The target is fatty acid-binding protein type IV from the Fasciolidae, a family of flukes. Its binding site spans helix, strand and loop residues, mixing hydrophobic side chains with polar and acidic ones. The binder is a nanobody with three binding loops, CDR1 to CDR3. All structures and binding changes here are computed predictions, not laboratory observations.

Target sequence: MEAFVGKWKLDSYENVDAILNMLSFTDEEKEALLSNVVLELQIPKENTVKIHSNSNLFQQELVFPINEEFQTVSADGTSLRGIVEKISDTKVTYTQKHPILRVTATSEILNKANILTINFLGKKSTFKFQKI

Starting nanobody: QVQLQESGGGLVQSGGSLRLSCAASRNTFSLLSMGWYRQAPGNQRELVASILGKDITNYVDSVKGRFTISRDIAENTVYLQMNSLNPEDTAVYYCKGHRHLFFDGDTYWGKGTQVTVSS

A model of the two together, with the target as the first chain:
């Protein structure tokens, strides 16, 4: 997880409208969500990750364990279990347990970039972050 | 801070109808999903209906065909049209909002509105 530690700025993205249009984001909200996006990832203790995310739309702080299920919510706000799994020192996956509205994601460090891929309802969006 | 305010509850005879409304406080951030839960005395709060985005809806089986959830995205407002009400629908109805797609995130609850269905 040490490779993920630090501040990451969104550099580019692909196919984000495929997901955002299903969720009825306005054009102004989409622009704000994707503007000045910075993620700060920390490891406050072993097997625990803290992410502070910031954009022109909002700020959020999340704390979750690695390789251990935790309580989360589906896209419709239903309480469910999620898990972030370490695949390698440079790759993690996120999976929600939901029969239909499941979010899955992969984050992988390739060529010093952090590539986040999000899958929802058969659509895939990709976000590329650079370390700052 | 998002605040949710329910309205439209009250007393109604069996077979009657009510329309609940829930408005989110004005801000520059839309709620991703909104929904209605209910709690009768001595029971756990249970889902009634939810809506994701504009039109991705979910209903508990006991209200299908009788209740309709809808929302006005621009006004951050959700509605519940309740038809063919029966005494088993008597409960406090709570509005729920959820922000953020991918994280254990910001869930907001209203204070509730009483719905009482007399026989």
């Amino acid at each position: 997880m040490e490779a993920f530690v630090g501040k990451w700025k969104l550099d580019s993205y692909e196919n984000v409208d495929a997901i955002l249009n299903m969720l009825s984001f306005t054009d102004e909200e989409k622009e704000a969500l994707l503007s000045n996006v910075v993620l700060e990832l920390q490891i406050p203790k072993e097997n625990t990750v803290k992410i502070h995310s910031n954009s022109n739309l909002f700020q959020q702080e999340l704390v979750f364990p690695i390789n251990e299920e935790f309580q989360t919510v589906s896209a419709d706000g239903t309480s469910l279990r999620g898990i972030v799994e370490k695949i390698s020192d440079t790759k993690v996956t996120y999976t929600q347990k939901h029969p239909i509205l499941r979010v899955t994601a992969t984050s992988e460090i390739l060529n010093k970039a952090n590539i986040l891929t999000i899958n929802f309802l058969g659509k895939k969006s990709t976000f590329k972050f650079q370390k700052i | 801070q998002v605040q949710l305010q329910e309205s439209g509850g009250g007393l109604v005879q069996s077979g009657g109808s009510l329309r609940l409304s829930c408005a989110a406080s004005r801000n520059t951030f839309s709620l991703l999903s909104m929904g209605w839960y209910r709690q009768a005395p001595g029971n756990q709060r249970e889902l009634v209906a939810s809506i994701l985005g504009k039109d991705i809806t979910n209903y508990v089986d006991s209200v299908k065909g009788r209740f309709t959830i809808s929302r006005d995205i621009a006004e951050n407002t959700v509605y519940l049209q309740m038809n063919s009400l029966n005494p088993e629908d008597t409960a406090v109805y709570y509005c729920k909002g959820h922000r953020h797609l991918f994280f254990d995130g910001d869930t907001y609850w209203g204070k509730g509105t009483q719905v009482t269905v007399s026989s």

Numbering is sequential along each chain rather than following an antibody scheme. Substitutions are always in the binder, and each design is compared with the parent sequence, the best one so far.

## Design 1

Problem: Is the L52H/F102H variant predicted to bind more strongly or more weakly than the parent sequence?

Solution: More weakly. In the parent, CDR2's Leu52 rests against target Leu23, Ala75, Asp76 and Phe120, and CDR3's Phe102 against target Val103 and Ile118. The variant cannot be placed reliably. Polar histidines may suit these largely hydrophobic surfaces poorly, but neither can be blamed individually.

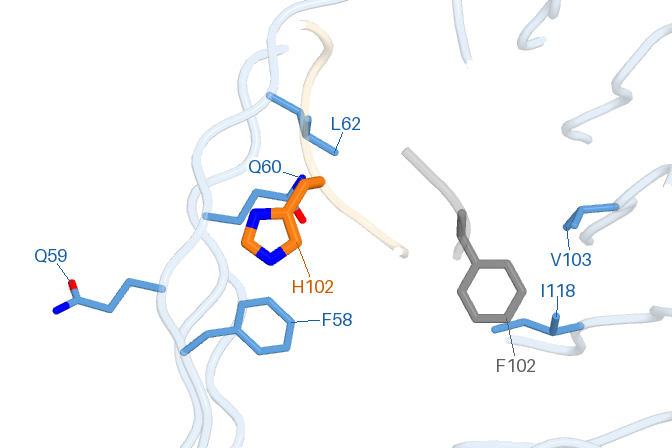
F102H, laid onto the parent's pose near target Phe58, Val103 and Ile118, with the old side chain gray, the new one orange and target residues blue. Only one of the repeated predictions is pictured each time, with dashes for its possible hydrogen bonds; only those that persist from model to model count as bonds in the text.

## Design 2

Problem: Is F102Y harmful or helpful to the modelled complex?

Solution: Neither; it is roughly neutral. The CDR3 ring leaves target Val103 and Ile118 for Phe58 and Gln60. One set of contacts apparently compensates for the other, and the parent is kept.

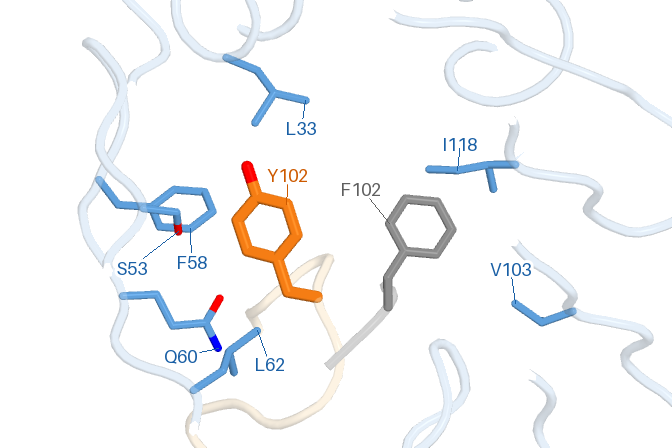
F102Y with target Phe58, Gln60, Val103 and Ile118.

## Design 3

Problem: True or false: the G53L/H100T variant is predicted to outperform the parent in binding the target.

Solution: False, it underperforms. Binder Gly53 in CDR2 grazes target Met22, Leu23 and Ser24, while His100 in CDR3 lies against target Phe58 and Gln60. No dependable pose emerges for the variant. Leucine might crowd the first spot, or threonine might cover the second less well than a ring.

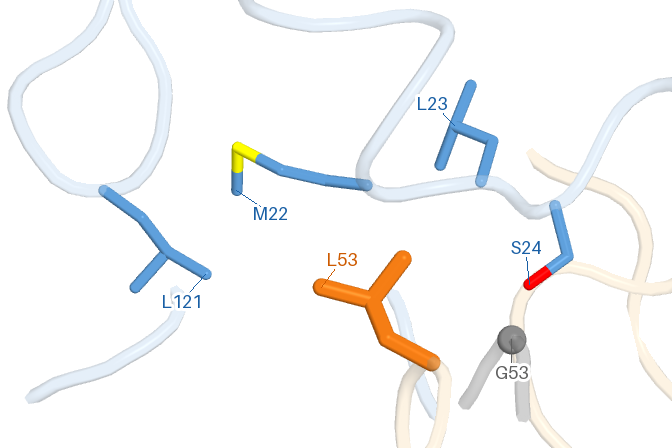
G53L with target Met22, Leu23, Ser24 and Leu121.

## Design 4

Problem: Is the G105A variant a stronger or weaker predicted binder than the parent?

Solution: Neither, it is about on par. Gly105 in CDR3 only brushes target Gln60 and Val73, and alanine only brushes Gln60. Binder Phe103 picks up target Phe70, without evident benefit. This peripheral position seems to tolerate a methyl group, but the substitution is not kept.

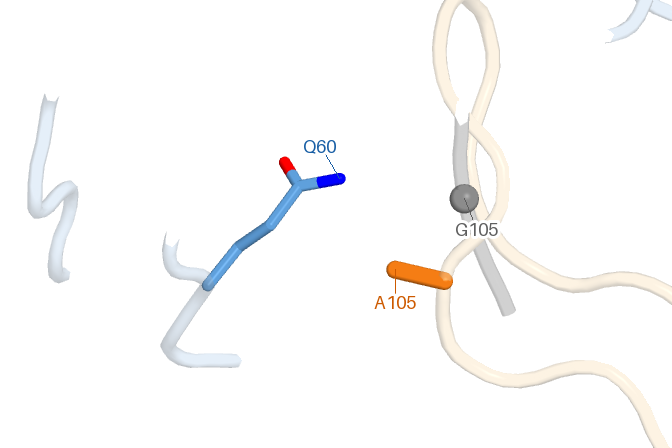
G105A beside target Gln60.

## Design 5

Problem: Is D104S expected to harm or help the complex?

Solution: Neither; it is roughly neutral. Asp104 in CDR3 leans on target Thr72 and hydrogen-bonds to it through its own backbone. Serine makes only glancing contact with target Gln60, Leu62 and Val73. The aspartate's charge and its hold on Thr72 appear dispensable in this parent, which stays unchanged.

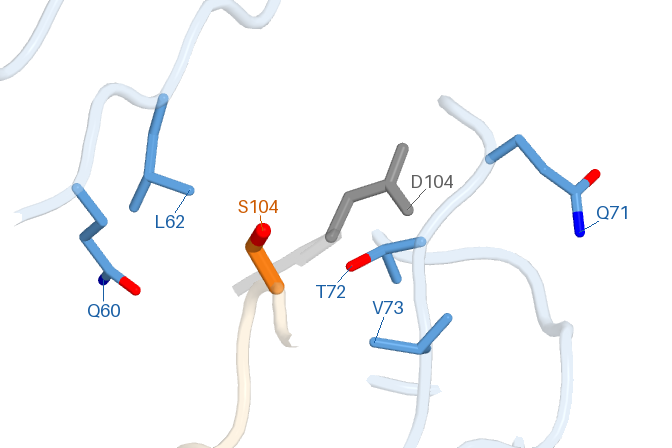
D104S with target Gln60, Leu62, Thr72 and Val73.

## Design 6

Problem: True or false: the L52D variant would beat the parent in predicted binding.

Solution: False, it falls short. CDR2's Leu52 nestles among target Leu23, Ala75, Asp76 and Phe120, and with aspartate the binder's placement becomes uncertain. The likely cost is a negative charge in a mostly hydrophobic patch, beside the already negative Asp76. Histidine's poor showing here in design 1, though paired, also fits a preference for nonpolar side chains.

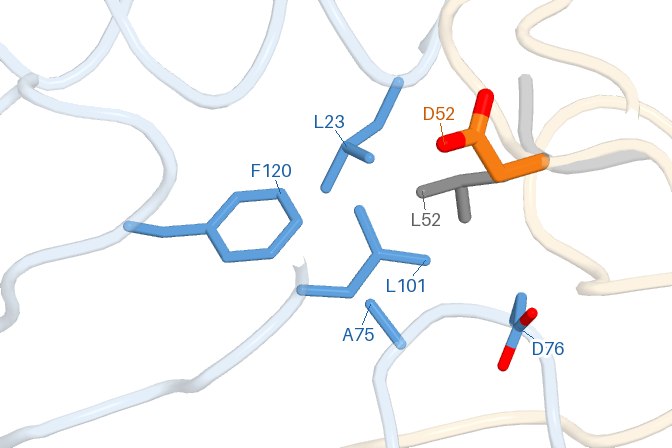
L52D, laid onto the parent's pose among target Leu23, Ala75, Asp76 and Phe120.

## Design 7

Problem: Is the S50P/F103I variant a stronger or weaker predicted binder than the parent?

Solution: Weaker. Binder Ser50, at the start of CDR2, lightly contacts target Asp76, and Phe103 in CDR3 sits against target Leu62. The variant has no trustworthy pose. Proline removes a backbone hydrogen-bond donor and isoleucine branches close to the backbone, so either could disturb the local shape.

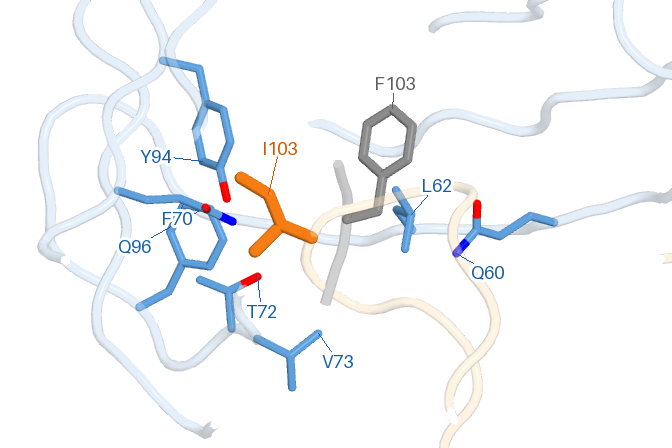
F103I, laid onto the parent's pose near target Leu62, Thr72, Val73 and Tyr94.

## Design 8

Problem: Is F102L harmful or helpful to the modelled complex?

Solution: Helpful. Yet the CDR3 leucine finds no consistent partner, whereas phenylalanine touched target Val103 and Ile118. Binder Lys54 also loses its backbone hydrogen bond to target Ser24. These contacts do not explain the gain, though a smaller hydrophobic side chain may let the loop settle more easily. F102L joins the parent sequence.

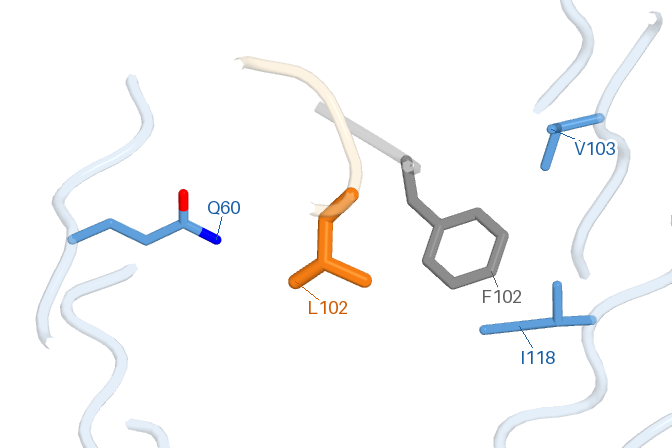
F102L with target Gln60, Val103 and Ile118.

## Design 9

Problem: True or false: the H98Y variant is predicted to bind better than the parent.

Solution: False, it does worse. His98 in CDR3 fits against target Val73 and Gly77, and with tyrosine the complex cannot be modelled with confidence. Because glycine has no side chain, the histidine lies close to the target's backbone, where a longer ring may not fit.

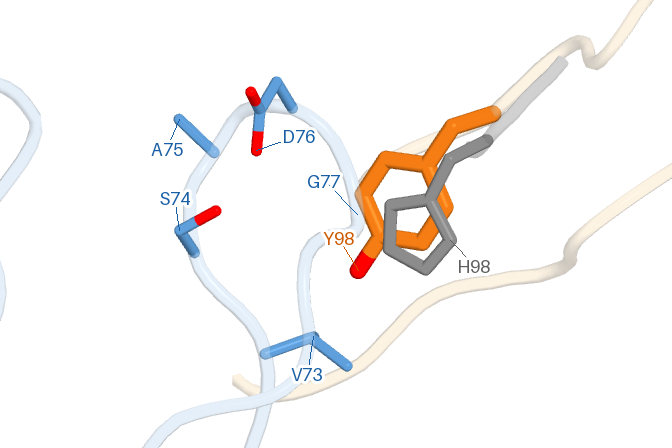
H98Y beside target residues Val73 to Gly77.

## Design 10

Problem: Is the F103G variant expected to bind more strongly or more weakly than the parent?

Solution: More strongly. In this parent, CDR3's Phe103 contacts target Leu62, Phe64 and Tyr94, and its backbone hydrogen-bonds to target Thr72. Glycine merely skims target Gln60, Leu62, Thr72 and Val73.

Other contacts rearrange: binder His100 moves from target Ala75 to Phe58 and Gln60, binder Leu32 gains Ala75, and binder Leu101 leaves Phe58. Glycine's flexibility and small size plausibly let CDR3 seat itself better. F103G is carried forward.

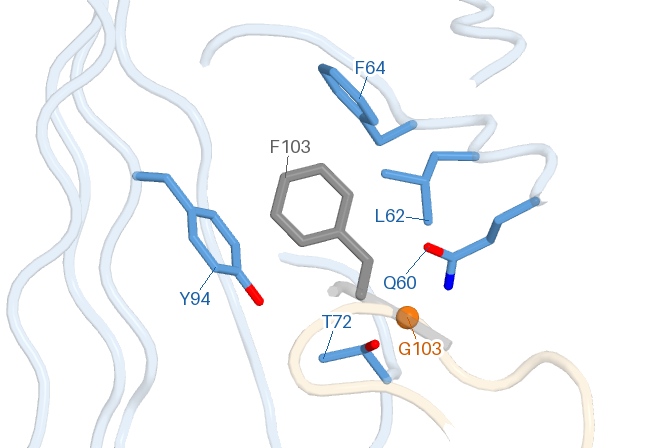
F103G with target Leu62, Phe64, Thr72 and Tyr94.

## Design 11

Problem: Is L101H predicted to harm or help the complex?

Solution: It harms it greatly. Binder Leu101 in CDR3 now tucks against target Val103 and Phe120, and the histidine variant finds no convincing placement. A flat, polar ring probably matches these nonpolar neighbours in neither shape nor chemistry.

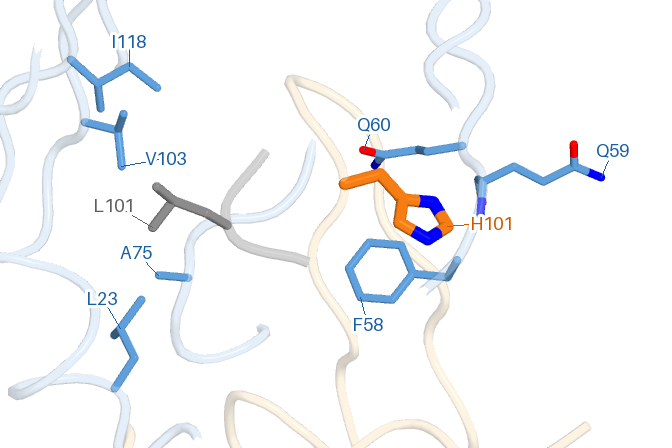
L101H, laid onto the parent's pose near target Leu23, Ala75, Val103 and Ile118.

## Design 12

Problem: True or false: the H100Y variant would outperform the parent in modelled binding.

Solution: False, it underperforms. The CDR3 tyrosine keeps histidine's contacts with target Phe58 and Gln60 and adds a hydrogen bond to the backbone of target Gln59. However, binder framework residue Ile73 loses target Ser24. The larger ring may shift the whole nanobody, so an extra hydrogen bond need not be a net gain.

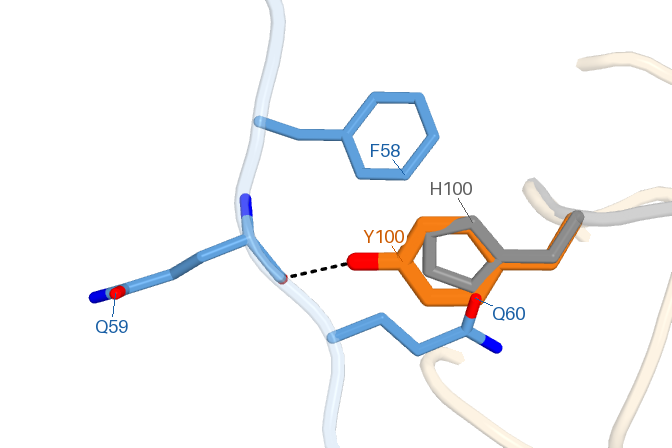
H100Y with target Phe58, Gln59 and Gln60.

## Design 13

Problem: Is the G53H/G103R variant a stronger or weaker predicted binder than the parent?

Solution: Far weaker. CDR2's Gly53 sits just off target Met22, Leu23 and Ser24, and CDR3's Gly103 just off target Gln60, Leu62, Thr72 and Val73. With both enlarged, the pose is unresolved. Light contact need not mean spare room, although the effects of the two substitutions cannot be separated.

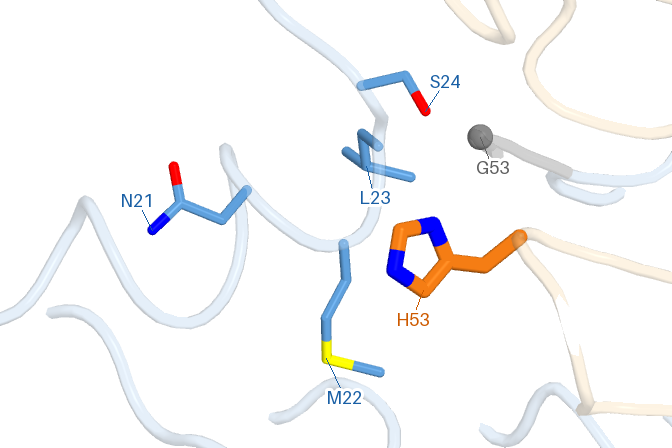
G53H beside target residues Asn21 to Ser24.

## Design 14

Problem: Is L101I harmful or helpful to the modelled complex?

Solution: Harmful. This CDR3 position trades target Val103 and Phe120 for Leu23 and a backbone-to-backbone hydrogen bond with target Ala75. Binder His98 gains contact with Ala75 and a hydrogen bond to target Ser74's backbone. Meanwhile, binder Ser50 loses its hydrogen bond to target Asp76, and binder Leu102 loses Val103.

Isoleucine costs less than histidine did but still trails leucine, suggesting that shape matters alongside hydrophobicity.

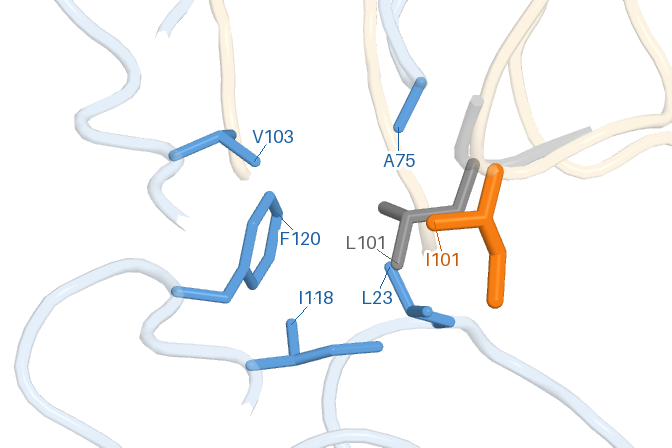
L101I with target Leu23, Ala75, Val103 and Phe120.

## Design 15

Problem: True or false: the F29Y/T57I variant is predicted to outperform the parent.

Solution: True, it does. In CDR1, Tyr29 meets target Glu29 and Leu57 just as phenylalanine did. In CDR2, neither threonine nor isoleucine at position 57 holds a lasting contact, but the flanking Ile56 and Asn58 now reach target Leu121 and Ile100, respectively.

Binder His98 gains a hydrogen bond to target Ser74's backbone, while binder Ser50 loses its bond to target Asp76, and binder Leu101 and Leu102 leave target Val103. The benefit may come from broader CDR2 contact, but neither substitution can be credited alone. Both are kept.

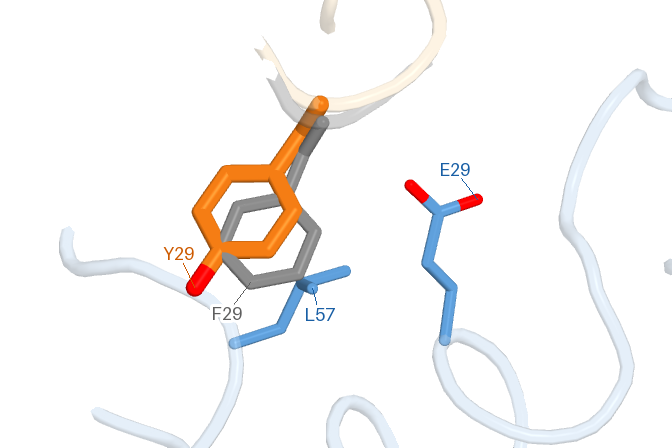
F29Y with target Glu29 and Leu57.

## Design 16

Problem: Is the D104A variant a stronger or weaker predicted binder than the parent?

Solution: Far weaker. Alanine touches target Val73 just as CDR3's Asp104 does, but binder Ile56, Asn58 and Leu102 lose target Leu121, Ile100 and Thr72, respectively. Since serine was tolerated in design 5, a polar side chain here may support the loop's shape. The parents differ, however, so this position may simply have become more sensitive.

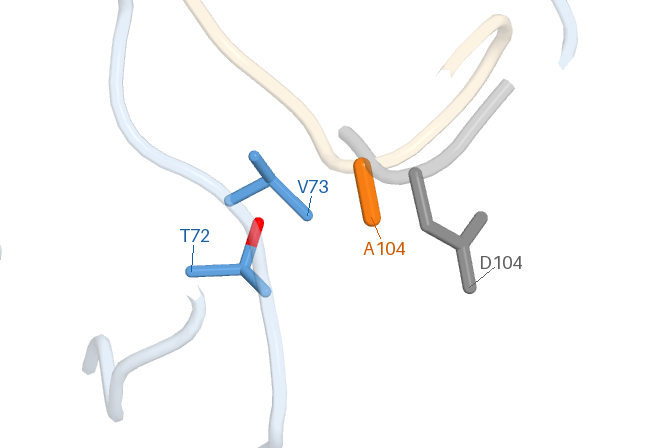
D104A with target Thr72 and Val73.

## What the target favors

The best sequence is design 15, carrying F29Y, T57I, F102L and F103G. It is predicted to bind far better than the starting nanobody, with moderate confidence in the modelled interface.

Final nanobody: QVQLQESGGGLVQSGGSLRLSCAASRNTYSLLSMGWYRQAPGNQRELVASILGKDIINYVDSVKGRFTISRDIAENTVYLQMNSLNPEDTAVYYCKGHRHLLGDGDTYWGKGTQVTVSS

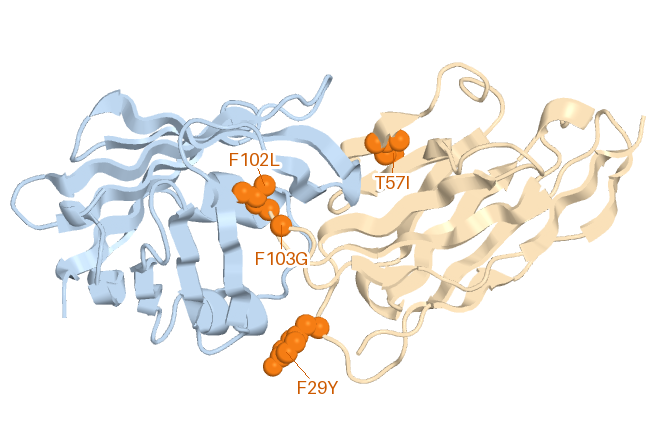
The final complex, with the target pale blue, the binder pale orange and side chains that differ from the start shown as orange spheres.

In the final model, binder Leu32 and Leu52 cover the patch around target Leu23 and Ala75. Binder Ser33, Lys96, His98, Leu101 and Gly103 form hydrogen bonds along target Thr72 to Gly77, largely to its backbone. Binder Leu102 now lies against target Thr72 and Tyr94, and binder Tyr29 and Ser30 engage target Glu29.

The predictions favor leucine at binder positions 52, 101 and 102, histidine over tyrosine at 98 and 100, glycine at 103, and probably a small polar or acidic residue at 104. Tyr29 and Ile57 are supported only as a pair. The predictions disfavor a negative charge at 52, histidine or isoleucine at 101, and alanine at 104. Bulk at 53 and proline at 50 are also suspect, though each appears only alongside another substitution. Overall, this target seems to reward well-fitted hydrophobic side chains and a CDR3 that can lie close to its backbone.